Student: One of this target's strands carries a tryptophan, the only one within the site where a nanobody is modelled to bind. The target is a nuclear transport factor 2 family protein from Micrococcales. What does that site ask of a binder? Here are the starting sequences.
Target: MTTTRTPEEVFAHHGQTLGGEDLEGIISDYADDAILIVQGKVYRGKDGARQVFIQLLSDVPQAQWELETVFADDVLYLGWKATGGGRKVENGVDTFIFADGMIRVQTVVYTVQPA
Starting nanobody: QVQLQESGGGLVQAGGSLRLSCAASERLRDLAVLGWFRQGPGKEREFAAAITTKDDSTYYADSVKGRFTISRDNDKNTVYLQMNSLKPDDTAVYYCAASRILINSGGGFEYFYAYWGQGTQVTVSS

Predicted starting complex, target first:
Amino acid sequence: MTTTRTPEEVFAHHGQTLGGEDLEGIISDYADDAILIVQGKVYRGKDGARQVFIQLLSDVPQAQWELETVFADDVLYLGWKATGGGRKVENGVDTFIFADGMIRVQTVVYTVQPA
Amino acid sequence: QVQLQESGGGLVQAGGSLRLSCAASERLRDLAVLGWFRQGPGKEREFAAAITTKDDSTYYADSVKGRFTISRDNDKNTVYLQMNSLKPDDTAVYYCAASRILINSGGGFEYFYAYWGQGTQVTVSS
């Protein structure tokens, strides 16, 4: 009997909570010692993740998301697009590293444009 | 919150046809994918069909491929599931679901759907 989520299970939950704009659900996937590097700036832990996603959800509120995933063991390469609130992202790229059923490291680059 | 309401369920004889409808509380273009799932007696809920809003690409479970057709009407904010050549094994509660997330393998993973209807019963008798 296992309670540890696979990387695919973690990312599926992350996508569902992101699509529903469920901030507490989004943050619940991050390790207490997670490192997020977004546009070259470092954010740490669940508080860091909260800051990142407050900004992202403000940039593209109620977004329609299109995701392209490539998994390799505990690593996920994510290409993404989003359209919401009269704005869009066409070039989002993330890398995730998962550990112990949680997101441990994430890097993010994206550019917000008028839709 | 997106609200989804299914209709069109009922009793039908094997070999018959039925069309399910799912009305959404907002524009379908504001969603990325709409889908149908079903749960038969004593079974886990399973994927049946999905349609993307960007280009109307469709995806079907192997068990319904060739018999079911998913479609949508943006003006009515409604998604349809046309079910033909129905079999007793198609007996289930059918759920409409939607997500703002589209993943490159289509709409088959239940976890990617954030919004769900209450379900409508379809019973196929022999």
């Amino acid at each position: 009997m296992t309670t540890t989520r696979t990387p695919e299970e973690v990312f599926a939950h992350h996508g569902q909570t992101l699509g529903g704009e469920d901030l507490e659900g989004i943050i619940s996937d991050y390790a207490d010692d997670a490192i997020l590097i977004v546009q070259g700036k470092v954010y740490r832990g669940k508080d860091g993740a909260r800051q990142v996603f407050i900004q992202l959800l403000s940039d593209v509120p109620q977004a329609q998301w299109e995701l392209e995933t490539v998994f390799a063991d505990d690593v996920l390469y994510l290409g993404w697009k989003a359209t919401g609130g009269g704005r869009k992202v066409e070039n989002g790229v993330d890398t995730f590293i998962f550990a112990d059923g949680m997101i441990r490291v994430q890097t993010v680059v994206y550019t917000v444009q008028p839709a | 919150q997106v609200q989804l309401q299914e209709s069109g369920g009922g009793l039908v004889q094997a070999g018959g046809s039925l069309r399910l409808s799912c009305a959404a509380s907002e524009r379908l273009r504001d969603l990325a994918v709409l889908g149908w799932f079903r749960q038969g007696p004593g079974k886990e809920r399973e994927f049946a069909a999905a349609i993307t809003t960007k280009d109307d690409s469709t995806y079907y479970a192997d068990s319904v491929k060739g018999r079911f057709t998913i479609s949508r009407d943006n003006d009515k904010n409604t998604v349809y599931l046309q079910m033909n050549s129905l079999k007793p094994d198609d007996t289930a509660v059918y759920y409409c679901a939607a997500s703002r997330i589209l993943i490159n393998s289509g709409g088959g993973f239940e976890y990617f759907y954030a919004y769900w209807g209450q379900g409508t019963q379809v019973t196929v008798s022999s």

Tutor: That tryptophan is W65. Beside it on the target lie L67, which is greasy, and two acids, E66 and E68; a helix offers F11, A12 and Q16. In the starting design, the backbones of CDR3 residues R100, L102 and N104 hydrogen-bond along the strand, I101 packs on W65 and L67, and K54 in CDR2 forms a salt bridge with E66. Residues are counted straight along each chain, not by an antibody scheme. Everything here, poses and outcomes alike, comes from a structure prediction model; no assay has measured it.

Student: Start with a triple mutant in CDR3: L102Q + F112D + Y113D. How does it do?

Tutor: It is predicted to diminish binding, so the starting design stays the running best. Before the edits, L102's backbone bonds to W65 and L67, F112 packs on F11 and A12, and Y113's backbone bonds to Q16. None of the three new side chains is placed with confidence. Swapping an aromatic for a charged side chain beside F11 plausibly hurts, but the edits come together, so none can be blamed alone.

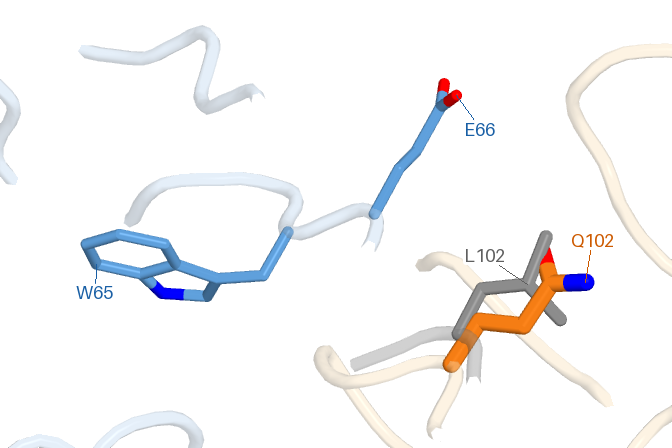
L102Q laid onto the earlier design's pose, with the old side chain in gray, the new one in orange and target residues W65 and E66 in blue. Only one of the repeated predictions is pictured each time, with dashes for its possible hydrogen bonds; the text goes by what most predictions agree on, which may be fewer bonds.

Student: Next, a single edit in CDR3, I103Q, which trades a greasy side chain for a polar one.

Tutor: Predicted binding is essentially unchanged, and the running best stays put. I103 packs on the target's L67, while Q103 has no reliable position in the model. Perhaps that one greasy contact counts for little in this version of the loop.

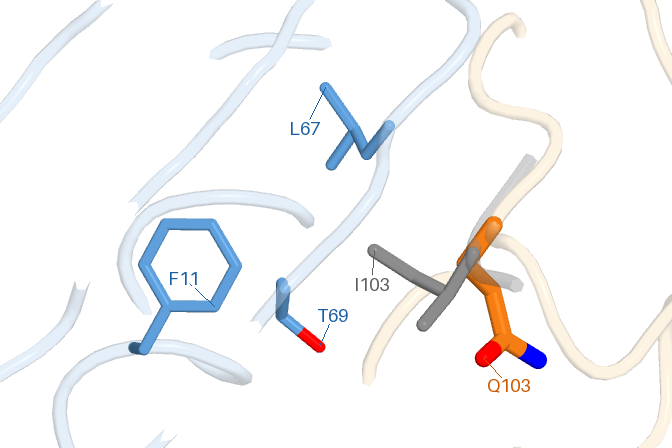
I103Q, with target residues F11, L67 and T69.

Student: Now G106F, further along CDR3: the smallest residue becomes a large aromatic one.

Tutor: This edit is predicted to boost binding by a large margin and becomes the running best. Yet neither G106 nor F106 holds a steady contact with the target here. The changes are at its neighbors: I103 now packs on T69 and S105 hydrogen-bonds to E68, while N104 loses its contacts with E68 and Y113 its backbone bond to Q16. The added bulk may favor a different loop arrangement, but the contacts don't settle it.

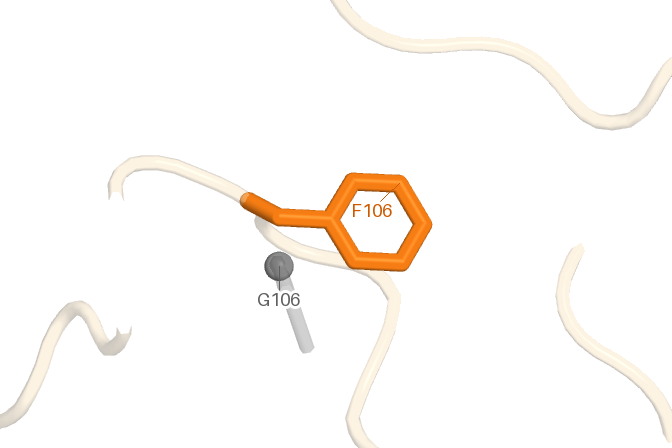
G106F, where no target residue is close enough to be drawn.

Student: On that background, consider A32Q in CDR1.

Tutor: A large drop: A32Q is predicted to diminish binding strongly, and it is not kept. That is surprising, because A32 only grazes Q64 and W65, whereas Q32 packs on both and its side chain hydrogen-bonds to W65's backbone. The one listed loss is the bond from S105 to E68, which hardly seems enough to explain the result.

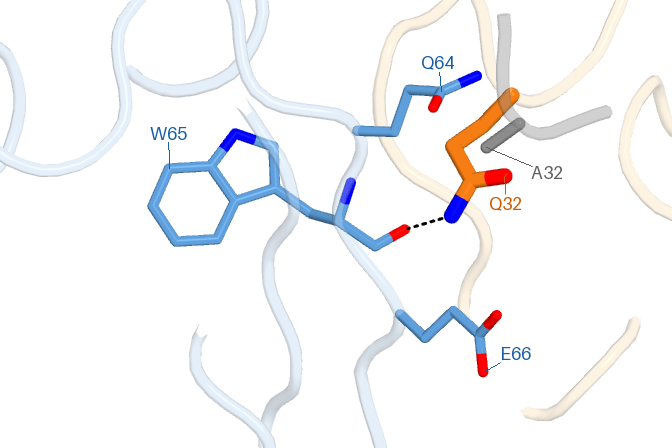
A32Q, with target residues Q64, W65 and E66.

Student: What about L102V, a slightly smaller greasy residue in CDR3?

Tutor: It too is predicted to diminish binding by a large margin, and L102 stays. The leucine's backbone bonds to both W65 and L67; V102 is not confidently placed. Valine is just as greasy in kind but smaller, so size may matter here.

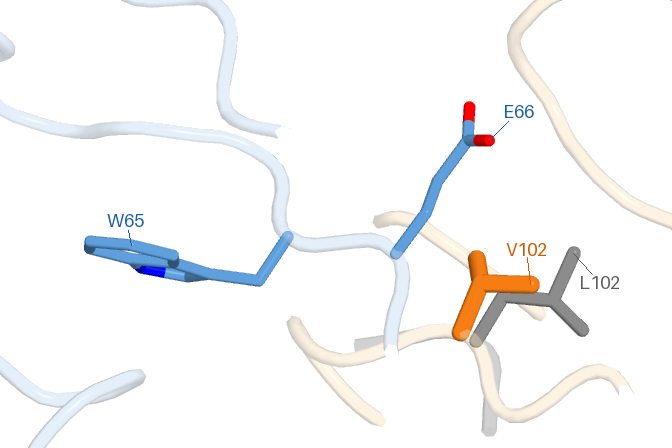
L102V, with target residues W65 and E66.

Student: Then a triple mutant: L31I in CDR1, with S105A + F112L in CDR3.

Tutor: Binding is predicted to diminish, and the running best holds. I31 has no steady contact where L31 had a slight one with Q64. A105 loses the hydrogen bond to E68, as alanine has no polar group to offer. L112 no longer packs on F11, A12 and G15, though its backbone bonds to Q16. The backbone bonds from R100 and L102 to W65 also disappear. The share owed to each edit is unknown.

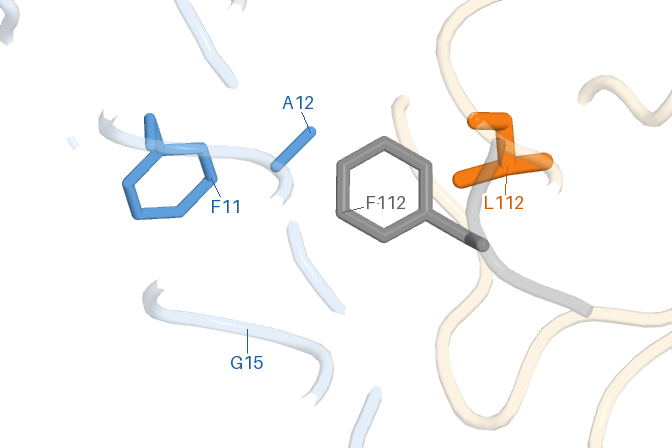
F112L, with target residues F11, A12 and G15.

Student: Another triple: R29S + A32Q in CDR1 and I103D in CDR3. A32Q returns, this time with company.

Tutor: Together they are predicted to boost binding, and all three carry forward. S29 keeps the backbone bond to Q64 that R29 made, and Q32 again bonds to W65's backbone. D103 packs on L67 but gives up F11 and T69. Next to it, N104 now bonds to E66 and E68, and S105 to T69's backbone. Since A32Q alone scored badly, its partners, or the combination, must offset that in the prediction; which one does so is not isolated.

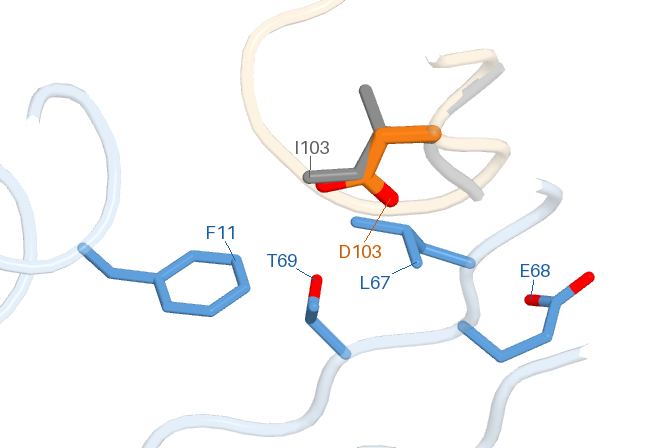
I103D, with target residues F11, L67, E68 and T69.

Student: Position 103 can now be tested by itself. Take D103V.

Tutor: It is predicted to diminish binding by a large margin, so the aspartate stays. V103 still packs on L67, just as D103 does. What goes is polar: N104's bond to E66 and S105's contacts with T69. A greasy side chain may support that polar neighborhood less well.

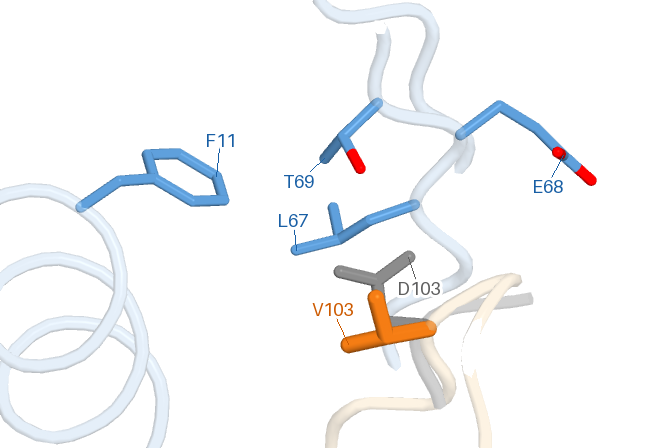
D103V, with target residues F11, L67, E68 and T69.

Student: And D103L, with a larger greasy side chain?

Tutor: Also predicted to diminish binding, though less severely, and D103 remains. L103 packs on L67 too, while N104 loses E66 and S105 loses E68 and its packing on T69. The same inference fits: on this background, polarity at 103 seems to matter more than grease.

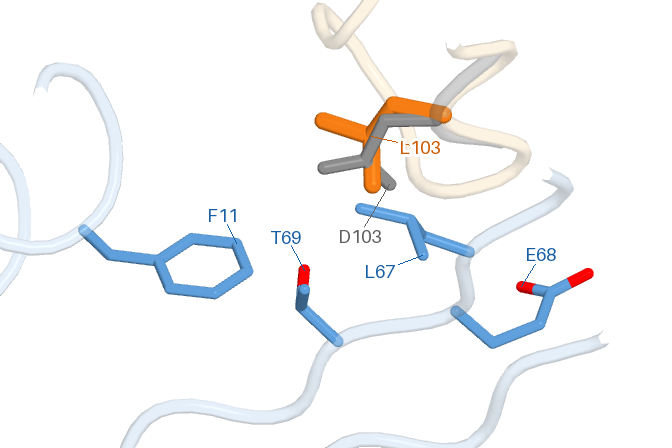
D103L, with target residues F11, L67, E68 and T69.

Student: A mixed mutant next: D30S in CDR1, with R100N + Y113M in CDR3.

Tutor: Predicted binding diminishes sharply, and none of these edits is kept. R100 packs on Q62 and A63; N100 instead packs on G19, and its side chain bonds to the backbones of G19 and A63. The backbone bond to W65 survives. S30 and M113 touch the target as lightly as their predecessors, Y115 loses its bond to G19's backbone, and S105 trades E68 for T69. Asparagine is shorter and uncharged, which may cost something, but these contacts don't clearly account for so large a fall.

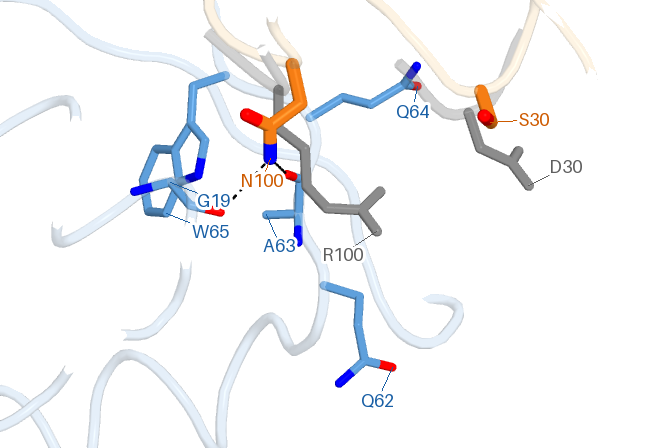
R100N and D30S, with target residues G19, Q62, A63, Q64 and W65.

Student: Back to CDR1 for L31V, another small trim of a greasy side chain.

Tutor: The trim is predicted to diminish binding by a large margin, and L31 stays. The leucine's backbone bonds to Q64, while V31 is not placed with confidence. Valine's smaller size may be the problem, though a backbone bond alone doesn't show why the side chain matters.

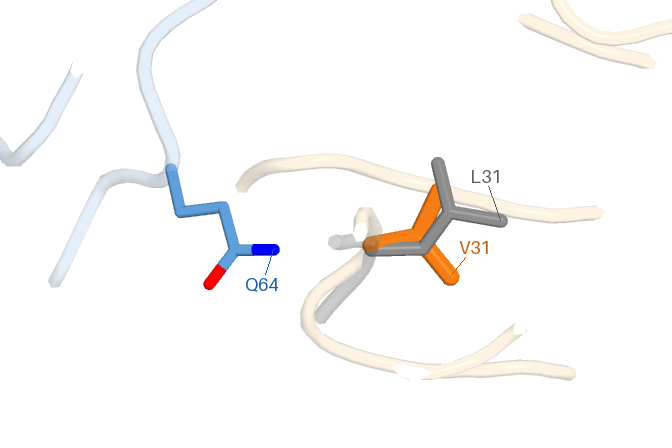
L31V, with target residue Q64.

Student: How about D30Q in CDR1 with S105K + A114Q in CDR3? A lysine near E68 sounds attractive.

Tutor: Even so, this mutant is predicted to diminish binding, and the running best is unchanged. K105 does form a salt bridge with E68, and Q114 packs on G19 and G20. But S105's contacts with T69 go, and N104 loses its bonds to E66, E68 and L67. The long, charged lysine may disturb its polar neighbors, though the other two edits could share the blame.

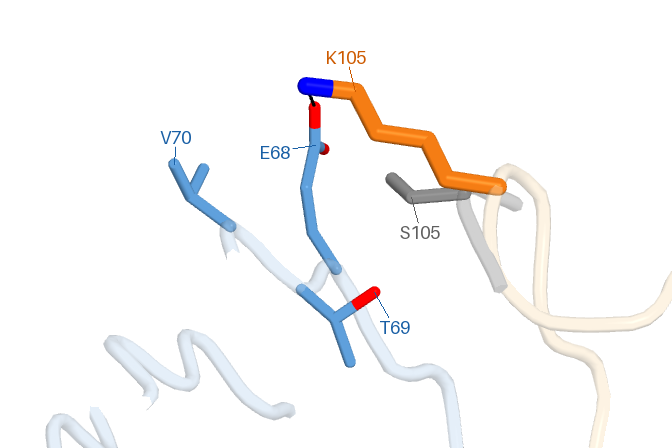
S105K, with target residues E68, T69 and V70.

Student: Another triple, all in CDR3: I101L + S105L + A114T.

Tutor: This one is predicted to diminish binding by a large margin, so it is dropped. The whole pose shifts, which blurs any residue-by-residue reading. L101 keeps G15, W65 and L67 but loses G19; L105 packs on T69 without S105's hydrogen bonds; T114 gains one to Q16's backbone. N104 also loses E66 and E68. Greasy leucine cannot replace serine's polar contacts, but no single edit is isolated.

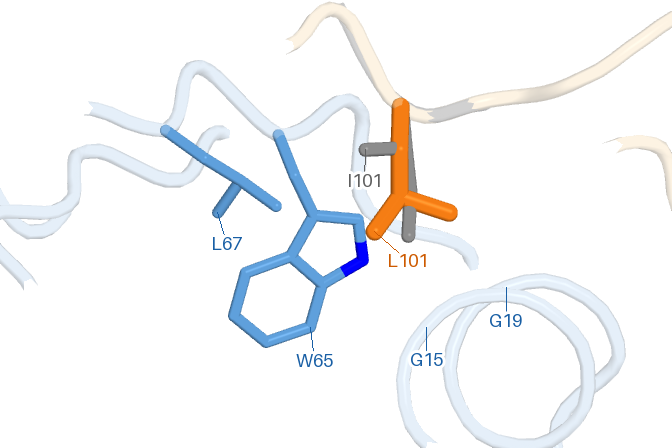
I101L, with target residues G15, G19, W65 and L67.

Student: L31N puts a polar side chain at that CDR1 position.

Tutor: Binding is again predicted to diminish strongly, and L31 is retained. As with valine, the new side chain has no confident placement. Asparagine is both smaller and more polar than leucine, and either change could contribute.

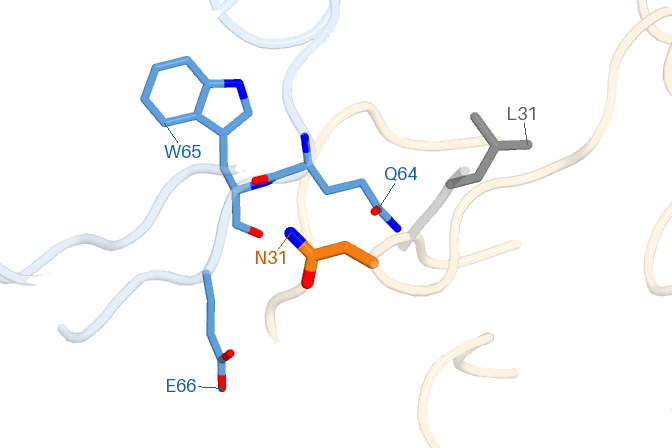
L31N laid onto the earlier design's pose, with target residues Q64, W65 and E66.

Student: And F112Y, which adds just a hydroxyl to a CDR3 aromatic?

Tutor: It is predicted to boost binding and becomes the running best. Y112 packs on F11, A12 and G15, exactly as F112 does, so the listed contacts don't explain the gain. The ring is kept, and the extra polarity may help.

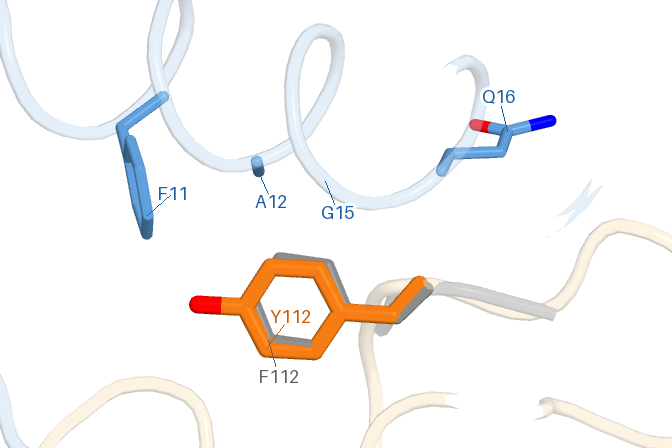
F112Y, with target residues F11, A12, G15 and Q16.

Student: So where does the design end up?

Tutor: That last mutant is the overall best, predicted to bind far better than the start. It carries R29S, A32Q, I103D, G106F and F112Y. In its modelled complex, F106 does touch the target, packing on E8 and F71.
Final nanobody: QVQLQESGGGLVQAGGSLRLSCAASERLSDLQVLGWFRQGPGKEREFAAAITTKDDSTYYADSVKGRFTISRDNDKNTVYLQMNSLKPDDTAVYYCAASRILDNSFGGFEYYYAYWGQGTQVTVSS

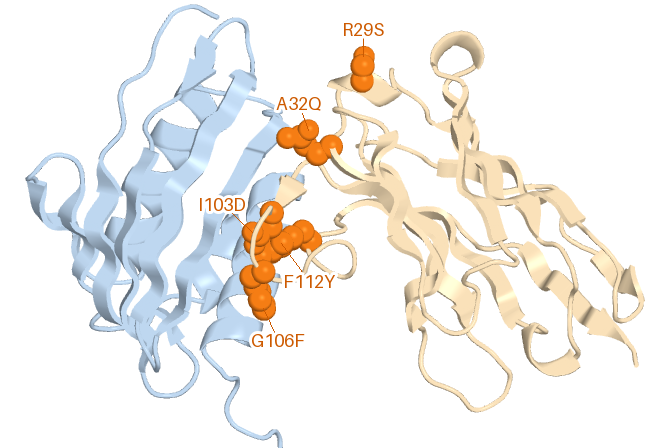
The whole final complex, target in pale blue and binder in pale orange, with the side chains that differ from the start as orange spheres.

Student: What, then, does this target want from a binder?

Tutor: Along the strand from W65 to T69, the predictions favor a CDR3 that pairs through its backbone and keeps leucine at 102; valine there costs a lot. They favor leucine at 31 too, since valine and asparagine both fail alone. At 103, aspartate beats valine and leucine in the later background, though glutamine for isoleucine made no difference at the start. N104 and S105 suit the polar stretch around E66, E68 and T69; alanine, lysine and leucine at 105 appear only in losing mutants, always with other edits. Position 106 favors a large aromatic over glycine. Against the helix at F11 and A12, 112 wants an aromatic, tyrosine above phenylalanine; aspartate and leucine lose there, but only in company. Keeping R100 and I101 is the cautious choice, as their replacements were never tested alone. Glutamine at 32 depends on context: harmful alone, acceptable alongside R29S and I103D. Above all, avoid judging an edit by the contacts it gains: a new salt bridge or hydrogen bond can still come with weaker predicted binding.